Antibody variants against acyl carrier protein

The target was acyl carrier protein, with this sequence: MSRTFTLDDLKRILLEGSGAPDGADLDGDILDTEFTDIGYDSLALLETTSRVEREYGIELDESLVGDASTPRALLDAVSAHLQAQPA

The starting antibody Fv, numbered sequentially along each chain, was: VH: QVQLQESGPGLVKPSQTLSLTCSFSGFSLSTTSLVVGWIRQPSGKGLEWLAHIYSGGATYYNPSLKSRLTISKDTSKNQVSLKITSVTAADTAVYFCARGRGMWIVIDSWGQGTLVTVSS VL: DIQMTQSTSSLSASVGDRVTITCRASQSVYRFLNWYQQKPGKAVKLLIYWASNLQSGVPSRFSGSGSGTDYTLTISSLQQEDFATYFCQQVVHQRITFGQGTKLEIK

Modelled complex:
Amino acid sequence: MSRTFTLDDLKRILLEGSGAPDGADLDGDILDTEFTDIGYDSLALLETTSRVEREYGIELDESLVGDASTPRALLDAVSAHLQAQPA
Amino acid sequence: QVQLQESGPGLVKPSQTLSLTCSFSGFSLSTTSLVVGWIRQPSGKGLEWLAHIYSGGATYYNPSLKSRLTISKDTSKNQVSLKITSVTAADTAVYFCARGRGMWIVIDSWGQGTLVTVSS
Amino acid sequence: DIQMTQSTSSLSASVGDRVTITCRASQSVYRFLNWYQQKPGKAVKLLIYWASNLQSGVPSRFSGSGSGTDYTLTISSLQQEDFATYFCQQVVHQRITFGQGTKLEIK
């Protein structure tokens, strides 16, 4: 049972759900690059957050999803949610 | 006290290029997750989104108009510009500049709009 | 291509009435739907964001609800200043579309 959510986890989930956008380098420094600049649109981010919810057995609220514009913001929000759950 | 103000020519002849400038204050496009864009409204009609540009530089265009549109920003001047080439009478409208937030774009501030008339 | 349909283009009501304005999407917009008010001579104003969140400074008589493809804006007790045109708006694939608008006429 995974209790952490890392950038490598996010990259894997992005690739599984939406693939790599044309010209994107997911192996580059993307942590603080906005999803829209990487090439992911709103629907791709919805698919990603849904996969995170299923994989980790959690429910992410609308404000978390709506406010996460970069990989760092999403990682921080999901990690904080995981830390708040009972073991 | 976010404010946006549109500046445009008022009258443009058919086939010319319409240039619009949005000058804004109370925020900067150096701040992440912000977007500035253009929406127009022909007299007595609904709202039509044209284009927007994110703080990081990503641009998006209404696909029905995309070949005629160019949006750009000048972050140091707090300005966003739109050009529309080859205008016709169908481009006569009030043009609004607006600021949005986030991936799912909540438009939380609108300018007052500027009328552009395309006429001989 | 997501179409937003506001089935009522014009609606008449009296001060004090409860008014409901509907918006239907051609496919799910996942509750990322916003409502705006346009009054003659005034800037367009955000009322409701993400289906049901009331924007700061907007009177509590305004509320939003819905999910999937069907969304509503409700004004619980209509005031004279609520004469306006109301638009819904979505974004999917970073492409914004608006409903065609519902003009609310008082009386």

None of these antibodies was made or assayed, so every structure and outcome is a prediction.

We begin with light-chain arginine 31 to glycine, which left the modelled interaction about the same. Arg31, in CDR-L1, had rested against target Glu62 and formed a salt bridge with it, while glycine hardly reached that residue. Losing the charge pair apparently cost little here, and the starting design remained the incumbent.

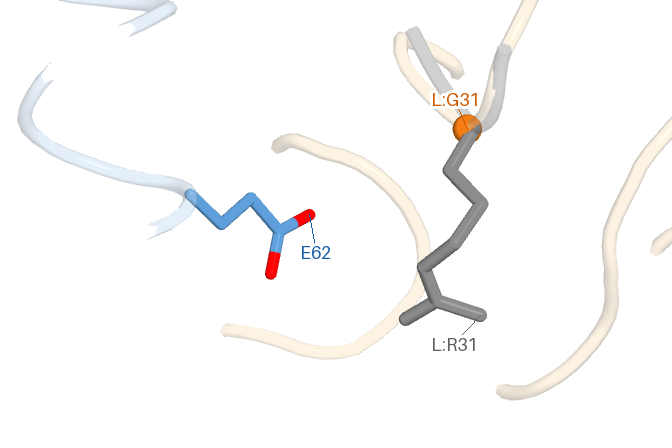
Light-chain arginine 31 to glycine, with the old side chain in gray, the new residue in orange and target Glu62 in blue. Throughout, dashed lines are the polar contacts of just the one model drawn; the text counts only contacts that most of the models share.

With light-chain glutamine 94 to histidine, the modelled interaction got weaker. Gln94, in CDR-L3, had touched target Thr36 and hydrogen-bonded to the backbone of target Ser42. The histidine design could not be placed reliably, so we can only suppose that a stiff ring was a poor substitute for glutamine's flexible reach.

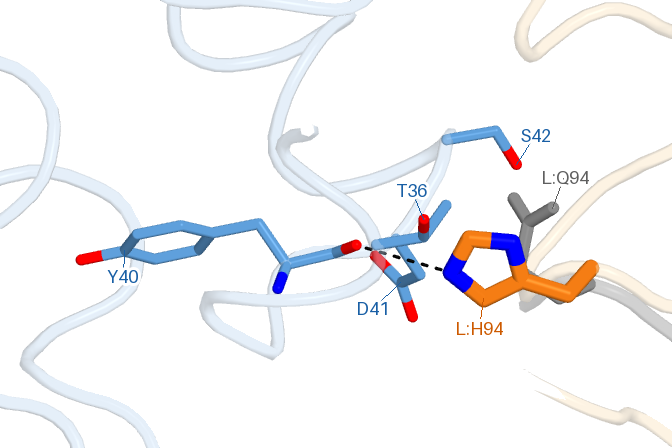
Light-chain glutamine 94 to histidine, beside target Thr36, Tyr40, Asp41 and Ser42.

Changing heavy-chain tyrosine 54 to lysine weakened the modelled interaction. This CDR-H2 tyrosine had lain against target Thr36. Lysine might seem to suit an acidic target, but its position was uncertain, and the broad aromatic ring probably offered more than a positive charge could.

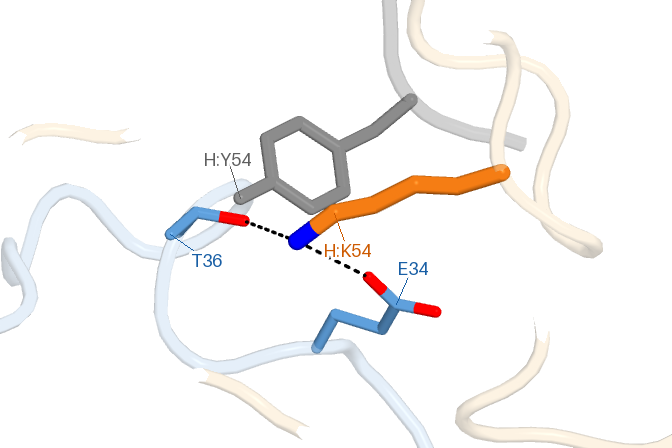
Heavy-chain tyrosine 54 to lysine, near target Glu34 and Thr36.

In CDR-H3, heavy-chain tryptophan 104 to leucine made the modelled interaction weaker. Trp104 had covered Ser42 and Leu46 on a target helix, and no dependable arrangement emerged for leucine. Since leucine is also hydrophobic, the size or flatness of the ring may have been what mattered.

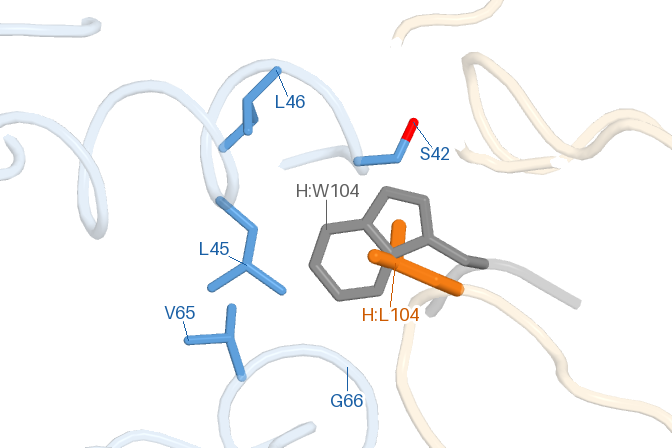
Heavy-chain tryptophan 104 to leucine, with target Ser42, Leu45, Leu46, Val65 and Gly66.

The next design combined heavy-chain glycine 57 to phenylalanine with heavy-chain arginine 101 to glutamate, and the modelled interaction got weaker. Gly57 in CDR-H2 had only grazed target Asp37, as Arg101 in CDR-H3 had target Asp67. Neither replacement could be located with confidence. Crowding by the ring or repulsion between acids could have been responsible, but the two changes were not separated.

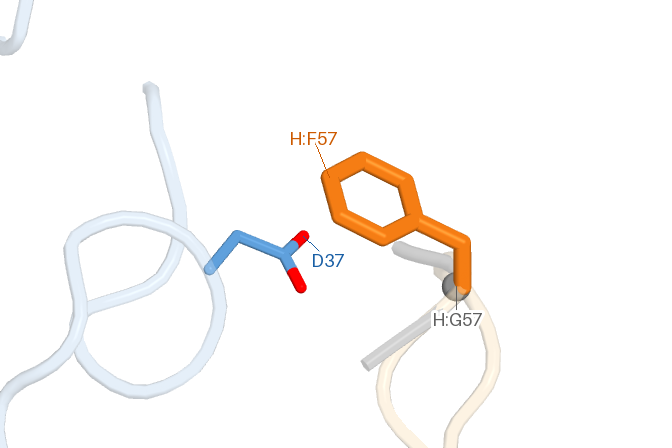
Heavy-chain glycine 57 to phenylalanine, near target Asp37.

When heavy-chain serine 33 went to glycine, the modelled interaction got much stronger. Ser33, in CDR-H1, had hydrogen-bonded to target Ser69 and, through its own backbone, to target Glu34. Glycine kept only the backbone bond, and heavy-chain Met103 also lost contact with target Ser42. These losses do not explain the gain, although glycine may have let the loop settle with less strain. This design became the incumbent.

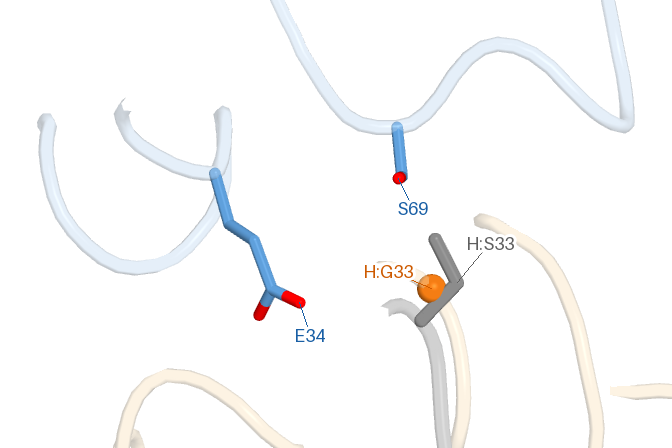
Heavy-chain serine 33 to glycine, beside target Glu34 and Ser69.

On that background, heavy-chain threonine 32 to serine together with light-chain tyrosine 30 to histidine made the modelled interaction stronger. In CDR-H1, Thr32 had merely brushed the target, whereas serine hydrogen-bonded to target Glu34. In CDR-L1, Tyr30 had leaned on target Leu43 and Leu46, and the smaller histidine kept only Leu46. Nearby, light-chain Phe32 gained contact with target Glu62, and light-chain Trp50 with target Asp67. Neither change could take the credit alone, and both passed into the new incumbent.

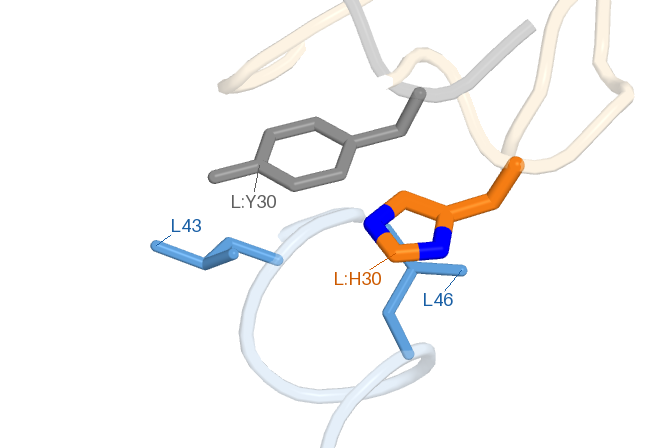
Light-chain tyrosine 30 to histidine, beside target Leu43 and Leu46.

Light-chain tryptophan 50 to arginine, in CDR-L2, left the modelled interaction much weaker. Trp50 had spread across target Glu62, Ser63, Gly66 and Asp67. Arginine still touched Glu62 and Gly66 and even formed a salt bridge with Asp67, but it lost Ser63. The likely lesson is that a surface charge pair, competing with water, could not replace a broad ring.

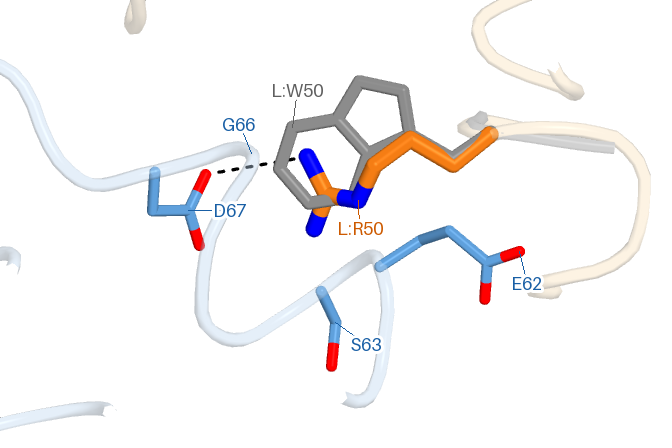
Light-chain tryptophan 50 to arginine, with target Glu62, Ser63, Gly66 and Asp67.

Then came heavy-chain methionine 103 to asparagine, and the modelled interaction got far weaker. Met103 had reached from CDR-H3 to nestle among target Phe35, Thr36, Asp41 and Leu45. The asparagine design gave no trustworthy geometry, but a short polar amide would plausibly be a poor match for that partly greasy site.

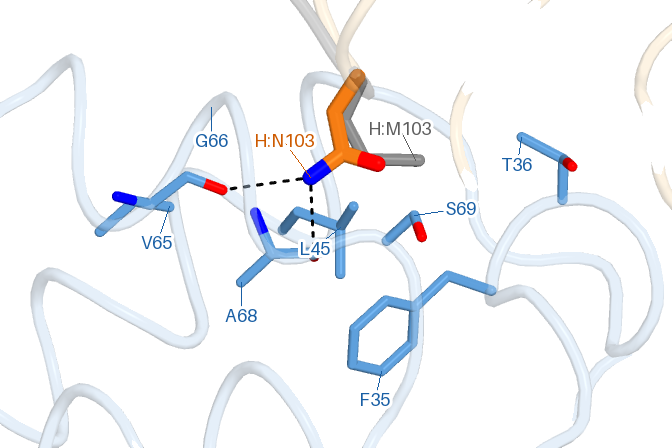
Heavy-chain methionine 103 to asparagine, among target residues including Phe35, Thr36, Leu45 and Val65.

Pairing light-chain histidine 30 to tryptophan with light-chain glutamine 94 to leucine greatly weakened the modelled interaction. His30 had sat on target Leu46, while Gln94 in this incumbent touched target Thr36 and Asp41 and hydrogen-bonded to both the backbone and side chain of target Ser42. The new contacts were unclear. Leucine's side chain cannot make such bonds, though the bulk of tryptophan may also have contributed.

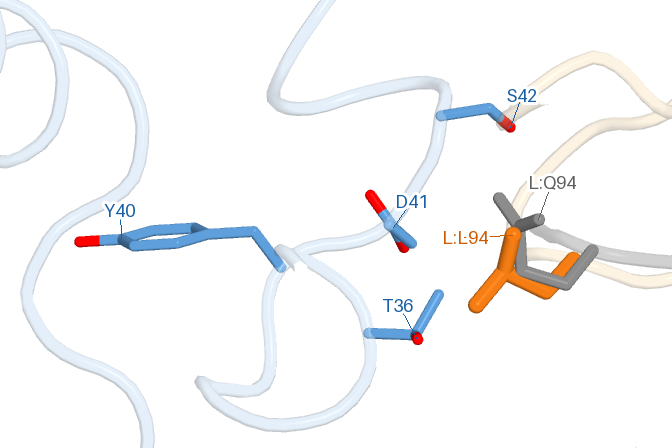
Light-chain glutamine 94 to leucine, beside target Thr36, Tyr40, Asp41 and Ser42.

With heavy-chain tryptophan 104 to glutamine, the modelled interaction became much weaker. The incumbent's Trp104 had spanned target Ser42, Leu45, Leu46 and Gly66. Glutamine touched Ser42 and hydrogen-bonded to its backbone, but gave up the rest. Taken with the earlier leucine design, this suggested a need for a large nonpolar surface here.

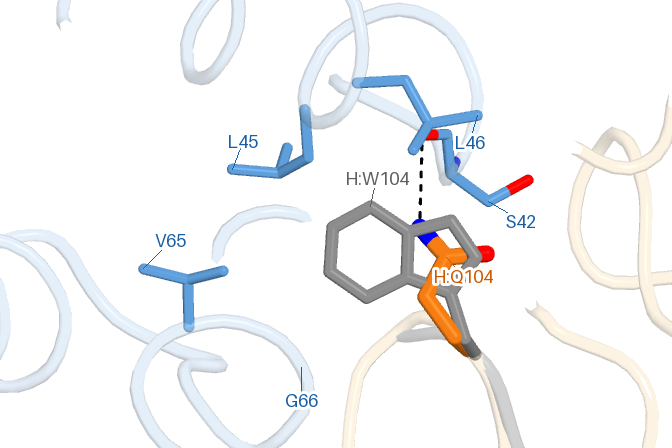
Heavy-chain tryptophan 104 to glutamine, with target Ser42, Leu45, Leu46, Val65 and Gly66.

Changing light-chain phenylalanine 32 to alanine made the modelled interaction far weaker. The CDR-L1 ring had pressed against target Glu62, whereas alanine held no consistent contact. Light-chain Trp50 also lost target Asp67, so the phenylalanine may have helped to position its neighbours. A new hydrogen bond between the backbones of heavy-chain Met103 and target Gly66 evidently did not compensate.

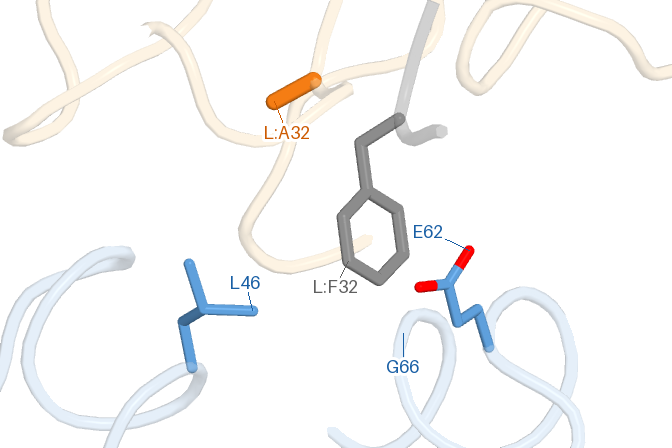
Light-chain phenylalanine 32 to alanine, near target Leu46, Glu62 and Gly66.

Heavy-chain tyrosine 54 to lysine came up again, now on the current incumbent, and the modelled interaction got much weaker. As before, the ring had rested on target Thr36 and the lysine could not be placed with any certainty. A loss on both backgrounds supported the idea that this spot preferred packing to charge.

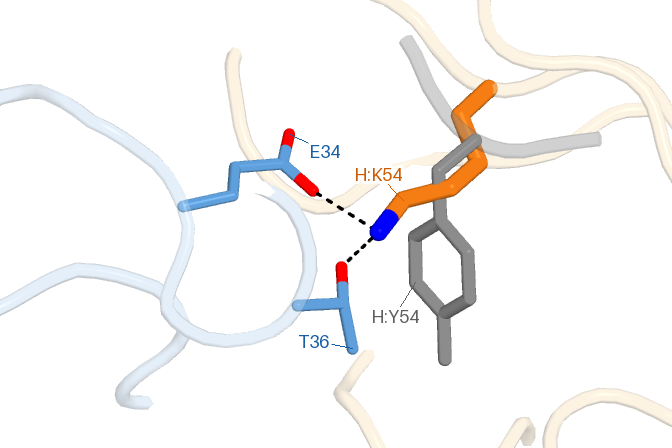
Heavy-chain tyrosine 54 to lysine, with target Glu34 and Thr36.

Light-chain arginine 31 to histidine gave a weaker modelled interaction. The packing and salt bridge with target Glu62 gave way to a glancing touch. Yet glycine had lost the same contacts at little cost, so they cannot be the whole explanation. Histidine may have fitted awkwardly, or the arginine may have mattered more once the neighbouring residue had changed.

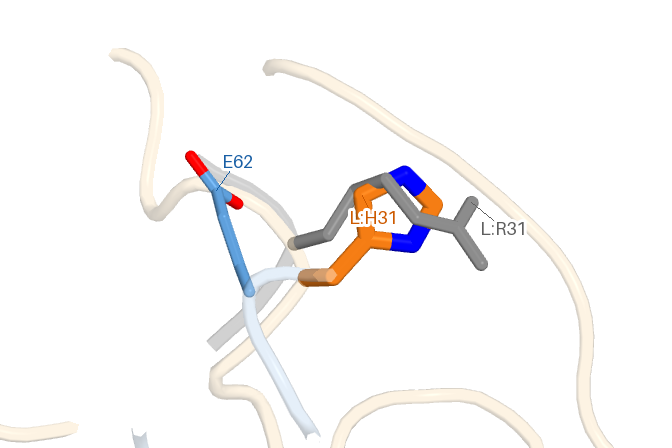
Light-chain arginine 31 to histidine, near target Glu62.

Within CDR-L3, light-chain valine 91 to tyrosine plus light-chain glutamine 94 to tyrosine made the modelled interaction much weaker. Val91 had scarcely met target Ser42, while Gln94 had hydrogen-bonded to it, and the placement of the tyrosines remained doubtful. The large rings may have crowded the site or disrupted that bonding, but neither change could be singled out.

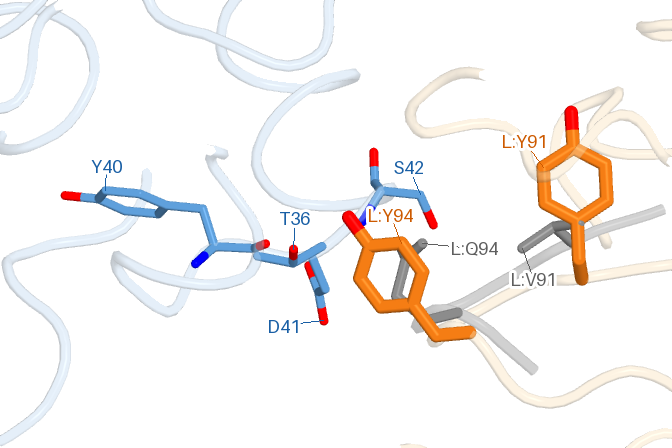
Light-chain valine 91 to tyrosine and glutamine 94 to tyrosine, with target Thr36, Tyr40, Asp41 and Ser42.

After light-chain histidine 93 to asparagine, the modelled interaction was essentially unchanged. His93, also in CDR-L3, had hydrogen-bonded to target Asp41 and lain against target Asp41 and Leu43. Asparagine retained only the bond from its own backbone to target Ser42. The ring therefore seemed dispensable, although the incumbent stayed as it was.

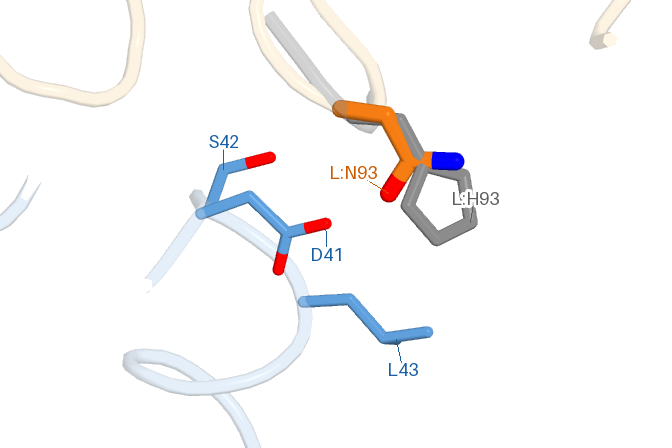
Light-chain histidine 93 to asparagine, beside target Asp41, Ser42 and Leu43.

When heavy-chain glycine 102 went to serine, the modelled interaction got far weaker. Gly102, in CDR-H3, had only skimmed target Gly66 and Ser69, and serine added a hydrogen bond to the Gly66 backbone. Elsewhere, however, heavy-chain Gly56 lost its backbone bond to target Glu34, and both heavy-chain Tyr60 and light-chain Gln94 came away from target Thr36. Perhaps even a small side chain here shifted the way the antibody sat.

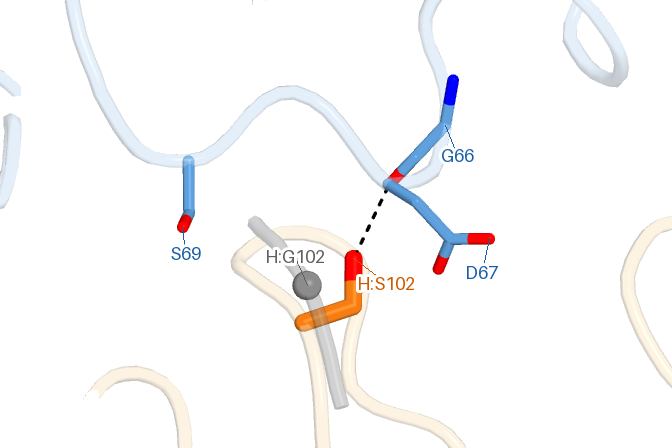
Heavy-chain glycine 102 to serine, near target Gly66, Asp67 and Ser69.

With light-chain histidine 93 to serine, the modelled interaction got stronger. Serine kept the hydrogen bond to target Asp41 and the backbone bond to target Ser42 while shedding the ring's packing, and light-chain Gln94 lost its bond to the Ser42 side chain. Asparagine had given up both the ring and the Asp41 bond and broken even, so the advantage may have come from keeping that bond with less bulk. This design became the incumbent.

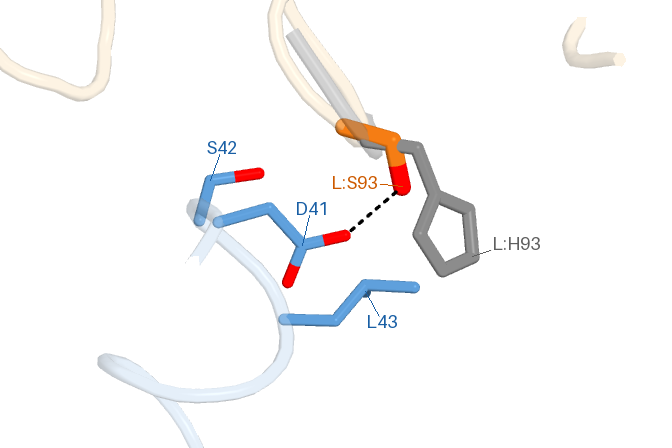
Light-chain histidine 93 to serine, beside target Asp41, Ser42 and Leu43.

That design was the best overall, with a modelled interaction much stronger than at the start and a confidently predicted interface. It carried heavy-chain Ser32 and Gly33 and light-chain His30 and Ser93, although the hydrogen bond from Ser32 to target Glu34 no longer stood out. Its sequence was: VH: QVQLQESGPGLVKPSQTLSLTCSFSGFSLSTSGLVVGWIRQPSGKGLEWLAHIYSGGATYYNPSLKSRLTISKDTSKNQVSLKITSVTAADTAVYFCARGRGMWIVIDSWGQGTLVTVSS VL: DIQMTQSTSSLSASVGDRVTITCRASQSVHRFLNWYQQKPGKAVKLLIYWASNLQSGVPSRFSGSGSGTDYTLTISSLQQEDFATYFCQQVVSQRITFGQGTKLEIK

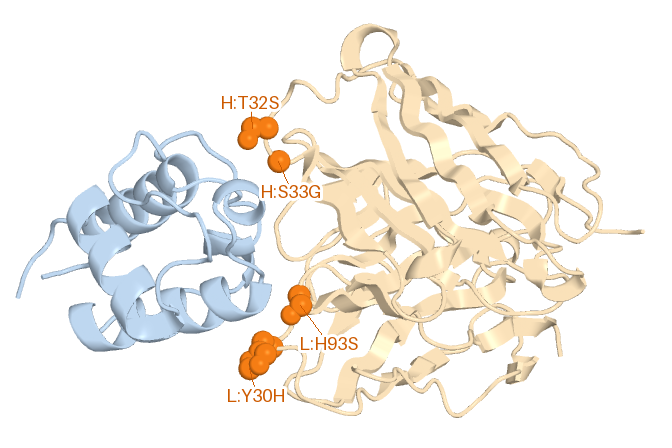
The whole final complex, with the target in pale blue, the antibody in pale orange and the side chains that differ from the start as orange spheres.

So what did this target want? The predictions favored broad aromatic or nonpolar side chains, even on so acidic a surface. Heavy-chain Met103 lay against target Phe35 and Leu45, heavy-chain Trp104 over target Leu45 and Leu46, and heavy-chain Tyr54 on target Thr36, while light-chain Phe32 and Trp50 met the target stretch from Glu62 to Asp67. Around target Asp41 and Ser42 they favored hydrogen-bonding groups, with a small serine at light-chain 93 and glutamine at light-chain 94. They also favored glycine at heavy-chain 33 and 102, and supported heavy-chain Ser32 and light-chain His30 only as a pair.

The changes to avoid, by the same predictions, were trading the large packing residues for smaller, polar or positively charged ones, replacing light-chain Gln94, putting histidine at light-chain 31, and adding a side chain at heavy-chain 102. A new salt bridge or hydrogen bond did not rescue the modelled interaction when the central packing was lost.